# Side-chain swaps in a nanobody against a YCII-related protein

The target was a YCII-related domain-containing protein from an unclassified Sphingomonas.

Target sequence: MRNYFCKYIPPRPDFMDTLTAEEAGLLMDQRAWQSDLFSRNVIVACGPVLDPTGSYGMAIYSIPESHDIAAITVLDPMVQAKIGHYEHFPLLELTACSGSHAAI

Starting nanobody, numbered sequentially along its chain: QVQLVESGGGLVQAGGSLRLSCAASGSISGTFMEGWYRQAPGKQRELVATIDDVGFIKYADSVKGRFTISRDNAKNTVYLQMNSLKPEDTAVYYCRHLYFGIQEFAMYWGQGTQVTVSS

In silico complex, binder last:
């Protein structure tokens, strides 16, 4: 298994301020797509990042080393609509909490 | 299913002040960004001001120093204080609530409130 830090980069710095109805619908689709990957343990963490210079979506992927991370992220509904793009960075190490709050 | 209700619009003389309110009702959880937009007759809707739940605020250049956005978390209400009003501020003002729930997204608009600034 290899872990990746992936950024979904919107098409413009003021994306959230200037959303169209179509773009808002695609964000709903992206969240649903990410939820499915999360339920399958393909995404191990994700969320929107508020950055004053331009907000973006982050996700940490865990996939077999034989698999191509770009072949997964191309399926993002935003990317399929040719809106925004991804950057992928392999993680040298991933340390995270061992379980849910309720388990301990 | 959030409902947004704007209030506080009306007719005012140039140089006057108005305070707009946007009350949000319904089930709200997660992260959000709130803002005010306006649309003048024959023009496109434009950003006036935004505030997010970590405290970053933006203003359109045309309103900087005259308008102030603020939020009362206890009342779930966002405000726009409009001072030194000009005839060019005449528009329908809309509040927008952008909601980022766990693994979901939604965008809500209010119905609008008219602001008219007479010379």

All structures and binding outcomes described here were computed rather than measured.

## 1. F100K/F105Y

The F100K/F105Y variant showed greatly reduced predicted binding, so the starting design remained the parent. In the parent's third binding loop, CDR3, Phe100 rested on target Met16, while Phe105 covered target Met16, Leu19, Ala24, Leu27 and Met28. The variant could not be placed reliably on the target. A charge or a hydroxyl may be costly on so nonpolar a surface, but neither swap was isolated.

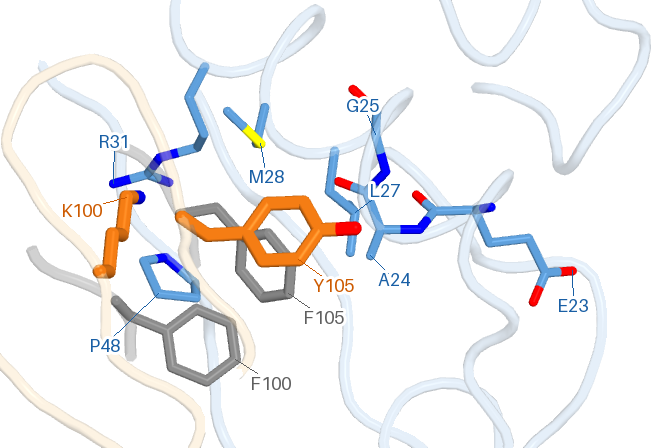
F100K/F105Y overlaid on the parent's pose near target Ala24, Leu27, Met28 and Pro48, with old side chains gray, new ones orange and target residues blue. Each close-up shows one of several predicted models, with close polar atoms joined by dashes; a bond that most other predictions lack is treated as absent in the text.

## 2. T50N/F56L

The binder was altered by T50N/F56L. Its predicted grip stayed about the same, and the parent was kept. In CDR2, Thr50 had only grazed target Asp17, whereas Asn50 formed a hydrogen bond with it. Leu56 lost the contact that Phe56 had made with target Pro52. The gain and loss may have cancelled, or both may have mattered little.

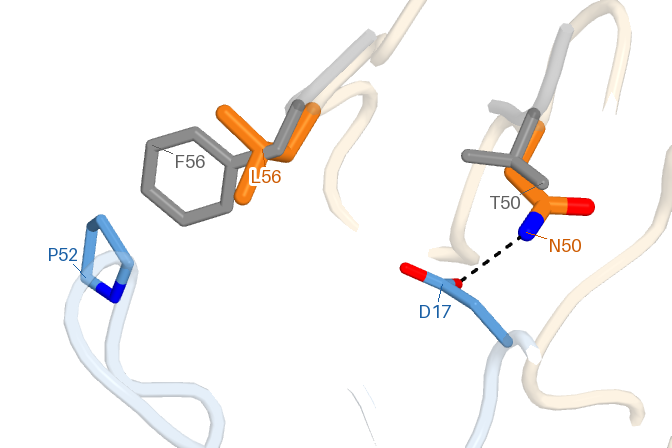
T50N/F56L beside target Asp17 and Pro52.

## 3. T50S/R96Y

Introduced into this binder, T50S/R96Y was a large setback for predicted binding. No dependable complex emerged. In the parent, CDR3 Arg96 donated a hydrogen bond to the backbone of target Met16, which a rigid tyrosine might not reach. That seemed a likelier cause than trimming a methyl group from binder Thr50, although the swaps were not separated.

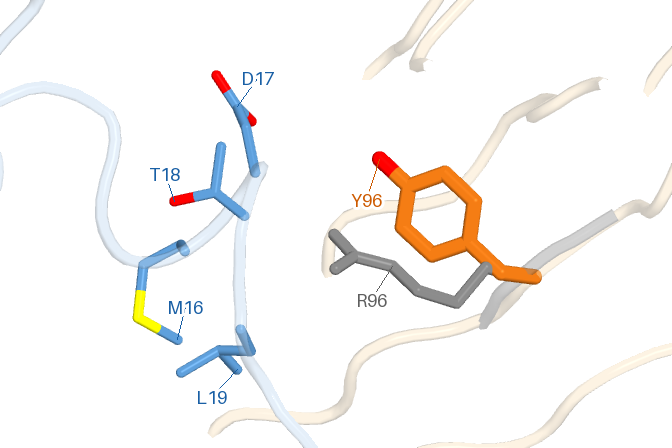
R96Y overlaid on the parent's pose near target Met16, Asp17 and Leu19.

## 4. Q103T

The Q103T variant was predicted to bind about as well as the parent and was not adopted. CDR3 Gln103 had lain against target Ser35 and hydrogen-bonded to it, while the shorter threonine only brushed target Arg31 and Ser35. The bond apparently contributed little, as is common where water can replace a polar partner.

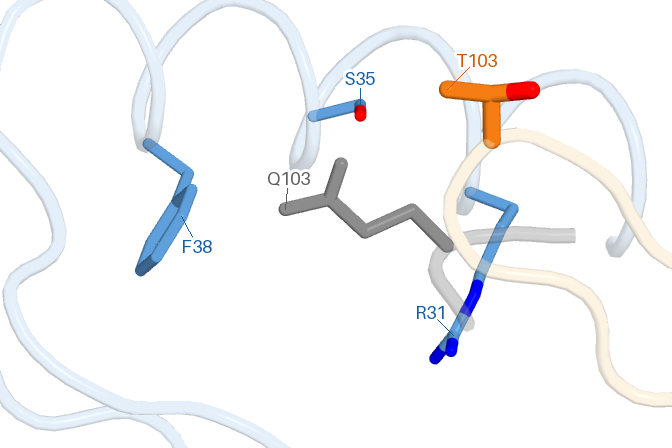
Q103T with target Arg31, Ser35 and Phe38.

## 5. F56V/E104L

The F56V/E104L variant showed much weaker predicted binding. Its placement was uncertain, leaving only the old contacts to interpret. The swaps removed the CDR2 ring that met target Pro52 and a CDR3 carboxylate that lightly touched target Arg31. Leucine had been tolerated at binder position 56 in variant 2, so ring loss alone was an incomplete explanation. Valine's branched shape or a lost attraction to the arginine could have contributed.

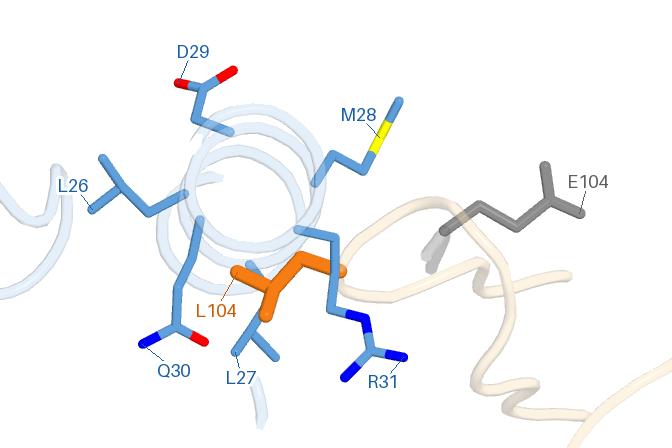
E104L overlaid on the parent's pose near target Leu27, Met28 and Arg31.

## 6. D53E/L98S

The binder received D53E/L98S, and its modelled hold loosened sharply. CDR2 Asp53 had no persistent partner, but CDR3 Leu98 had nestled against target Met16 and Leu19. The variant gave no trustworthy binding geometry. A small, polar serine would probably leave those nonpolar side chains poorly covered, though an effect of D53E could not be excluded.

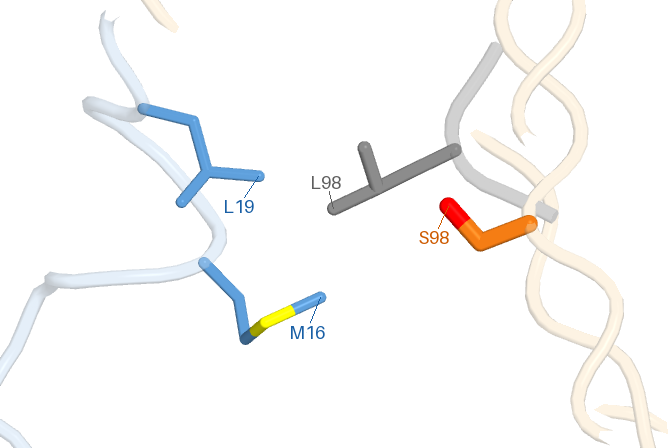
L98S with target Met16 and Leu19.

## 7. K58Y

On its own, K58Y was a severe setback for predicted binding. CDR2 Lys58 had lain along target Asp17 and formed a salt bridge with it. With tyrosine there, the nanobody found no well-defined position. A neutral ring cannot reproduce an ion pair, which suggested that this site needed lysine's charge, its flexible reach or both.

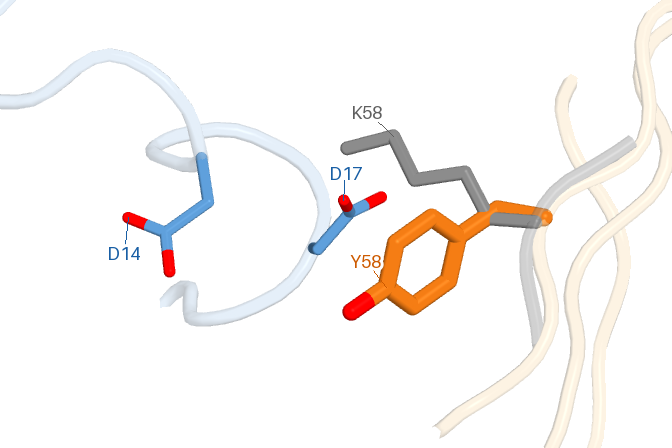
K58Y overlaid on the parent's pose near target Asp14 and Asp17.

## 8. M33Q/F100W

The M33Q/F100W variant was predicted to bind more avidly than the parent, and it became the new parent. In CDR1, Met33 had only skimmed target Met16 and Asp17, whereas the Gln33 amide hydrogen-bonded to Asp17. In CDR3, the larger ring of Trp100 kept the contact with target Met16 and extended to Arg31 and Pro48.

Binder Phe32 also settled against target Met16, Pro48 and Leu50, while binder Gln103 lost its hydrogen bond to target Ser35. Better polar pairing and broader aromatic packing were both plausible benefits, so neither swap could take sole credit.

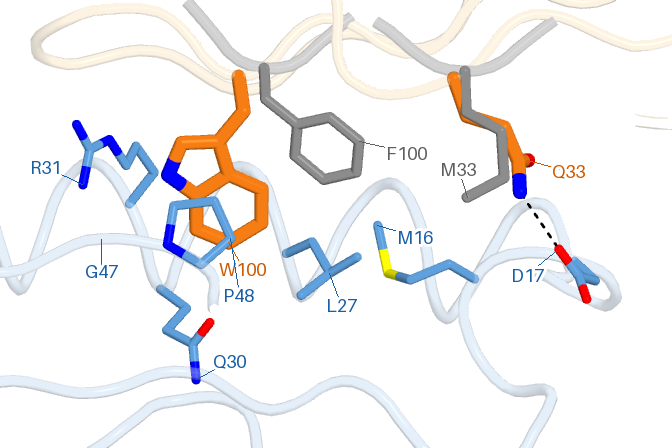
M33Q/F100W with target Met16, Asp17, Arg31 and Pro48.

## 9. T50H

The T50H variant showed greatly reduced predicted binding relative to the new parent. His50 gained a hydrogen bond to target Asp17, binder Phe56 reached target Leu50, and binder Gln103 recovered its bond to target Ser35. However, binder Phe32 lost its packing against target Met16, Pro48 and Leu50. The bulky imidazole may have shifted the interface, trading valuable nonpolar contact for less useful interactions.

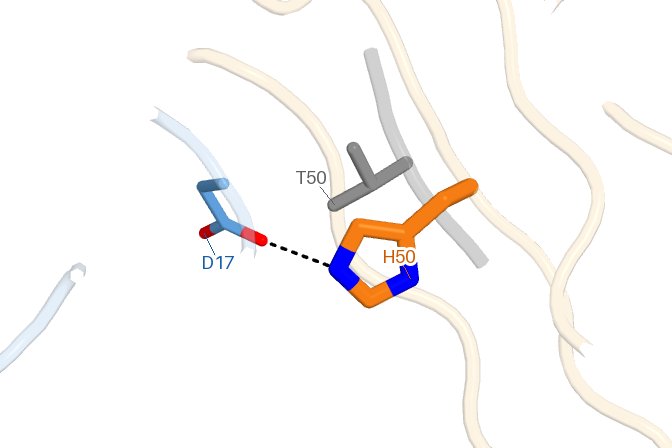
T50H beside target Asp17.

## 10. G30V

The binder was altered by G30V. Its computed grip was essentially unchanged, and the swap was left behind. Neither glycine nor valine at this CDR1 position made lasting contact with the target, so the added nonpolar surface presumably had nothing to engage.

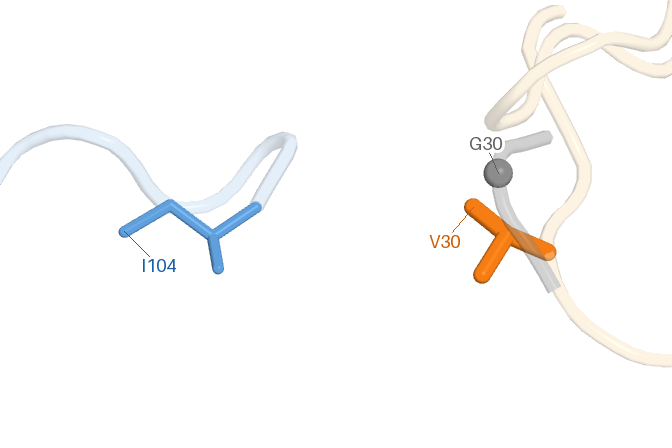
G30V with target Ile104.

## 11. D52N/M107Y

Introduced into the parent, D52N/M107Y was a major setback for predicted binding. CDR2 position 52 stayed in slight contact with target Leu50 after losing its charge. CDR3 Met107 had touched target Leu19 and Ala24, whereas Tyr107 met Ala24 and Met28. Binder Thr50 also gained a hydrogen bond to target Asp17. Flexible methionine may have fitted Leu19 better than a rigid ring could, but these modest changes did not clearly explain so large a decline.

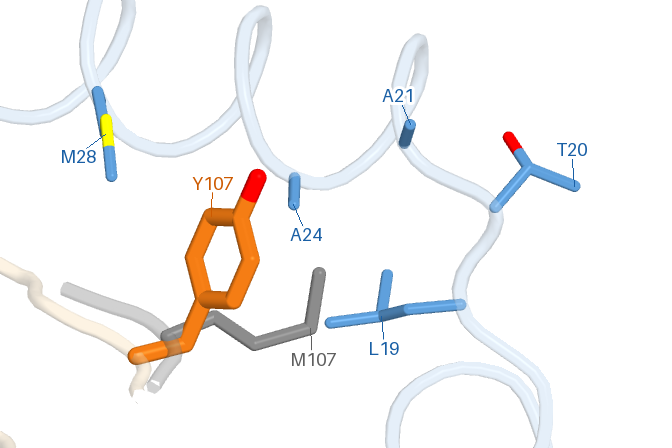
M107Y with target Leu19, Ala24 and Met28.

## 12. K58P/L98M

The K58P/L98M variant was expected to bind far less avidly than the parent. No reliable arrangement of the complex was found. Proline could not preserve the salt bridge from binder Lys58 to target Asp17 and might also distort the backbone. Methionine kept binder position 98 nonpolar but changed the shape presented to target Met16 and Leu19. Variant 7 made the lysine's loss a reasonable suspect without clearing L98M.

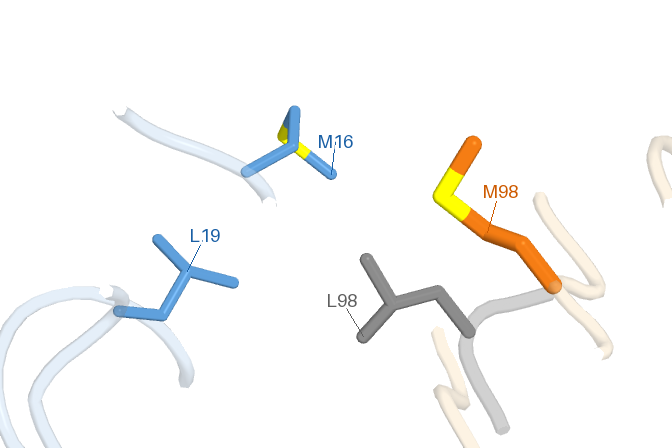
L98M with target Met16 and Leu19.

## 13. D53A

The D53A variant showed improved predicted binding and was carried forward as the parent. In CDR2, Asp53 had made no stable contact, and Ala53 only grazed target Leu50. So slight a contact hardly explained the gain. Removing a strongly hydrated carboxylate from near a nonpolar surface may have mattered more than any added packing.

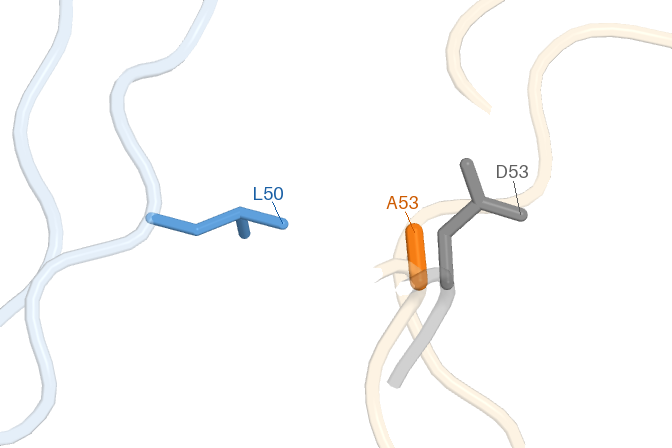
D53A beside target Leu50.

## 14. L98Y

The binder was altered by L98Y, which greatly loosened its predicted grip. Leu98 had fitted against target Met16 and Leu19, and the tyrosine variant could not be positioned with confidence. Serine and methionine had also appeared here in poorly faring variants, though each with a second swap. Together, the results suggested a site suited to leucine's size and branched, nonpolar shape.

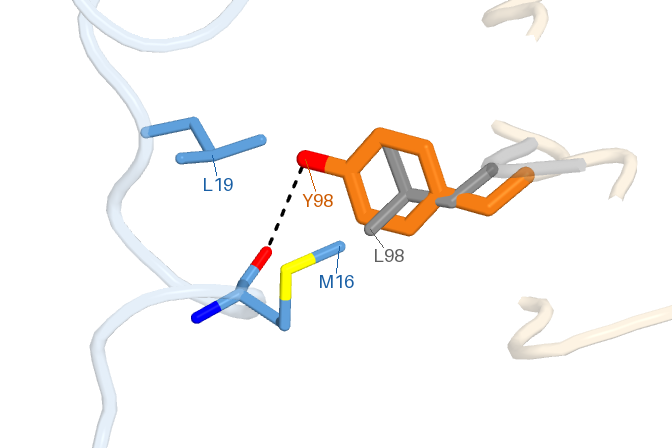
L98Y with target Met16 and Leu19.

## 15. R96L/F105Y

In this parent, R96L/F105Y was a large setback for modelled binding. The binding mode was left unresolved. Leucine's side chain could not replace the hydrogen bond from binder Arg96 to the target Met16 backbone, and Tyr105 added a hydroxyl to a ring that had faced the target's nonpolar patch. Both positions had changed in earlier unfavorable variants, but never alone, so their separate costs remained unknown.

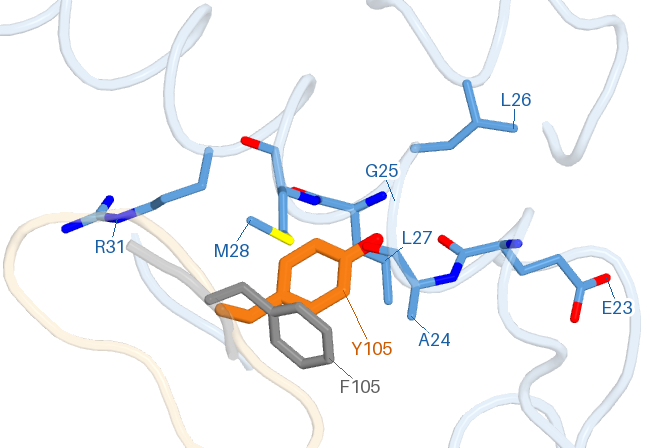
F105Y overlaid on the parent's pose near target Ala24, Leu27 and Met28.

## 16. I102P/Q103T

The I102P/Q103T variant was predicted to bind more avidly than the parent, and both swaps were kept. The contacts did not account for this. Like Ile102, Pro102 hydrogen-bonded through its backbone to target Arg31, and Thr103 touched target Arg31 and Ser35 as lightly as Gln103 had. Proline restricts backbone motion and may have steadied CDR3 in its bound shape. The neutral result for Q103T alone fitted that idea, but it came from a different parent.

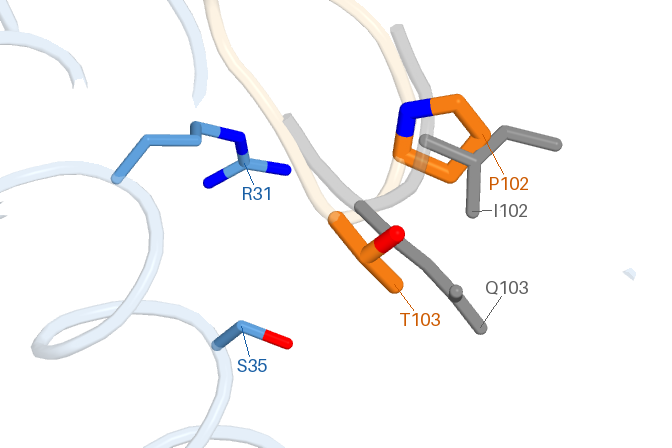
I102P/Q103T with target Arg31 and Ser35.

## What the target asks of a binder

The best design overall carried M33Q/D53A/F100W/I102P/Q103T. It was predicted to bind far better than the starting nanobody, with a confidently modelled interface.

Final sequence: QVQLVESGGGLVQAGGSLRLSCAASGSISGTFQEGWYRQAPGKQRELVATIDAVGFIKYADSVKGRFTISRDNAKNTVYLQMNSLKPEDTAVYYCRHLYWGPTEFAMYWGQGTQVTVSS

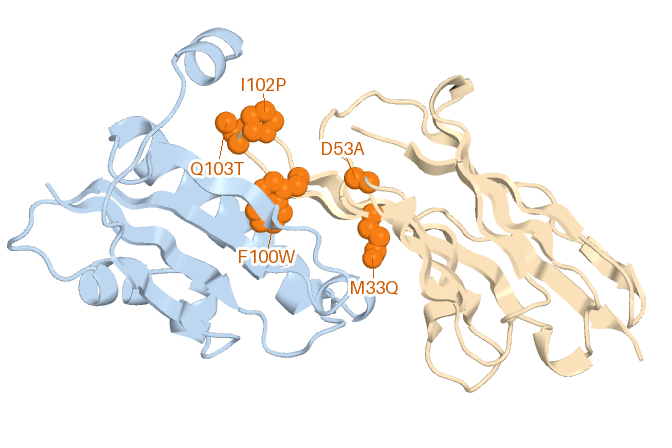
The whole final complex, with the target pale blue, the binder pale orange and side chains that differ from the start as orange spheres.

The predictions favored close nonpolar coverage of target Met16, Leu19, Ala24, Leu27 and Met28, supplied by binder Leu98, Phe105 and Met107. Beside this core, binder Trp100 spanned target Arg31 and Pro48, and binder Phe32 linked target Met16 with Pro48 and Leu50. Binder Val54 and Phe56 extended the packing over target Leu50 and Pro52, where a small, uncharged residue was preferred to aspartate at binder position 53.

The favored polar contacts centered on target Asp17, which took a salt bridge from binder Lys58, a hydrogen bond from Gln33, a bond to its backbone from framework Tyr37 and packing from framework Leu47. Binder Arg96 held the backbone of target Met16, while the backbone of binder Gly101 and Pro102 engaged target Arg31.

The predictions argued most directly against replacing binder Lys58 or placing bulky rings at positions 50 and 98. Paired swaps also cautioned against losing binder Arg96 or adding charge or hydroxyl groups to the nonpolar core. An extra hydrogen bond was no guarantee of better predicted binding, particularly when existing packing was lost along the way.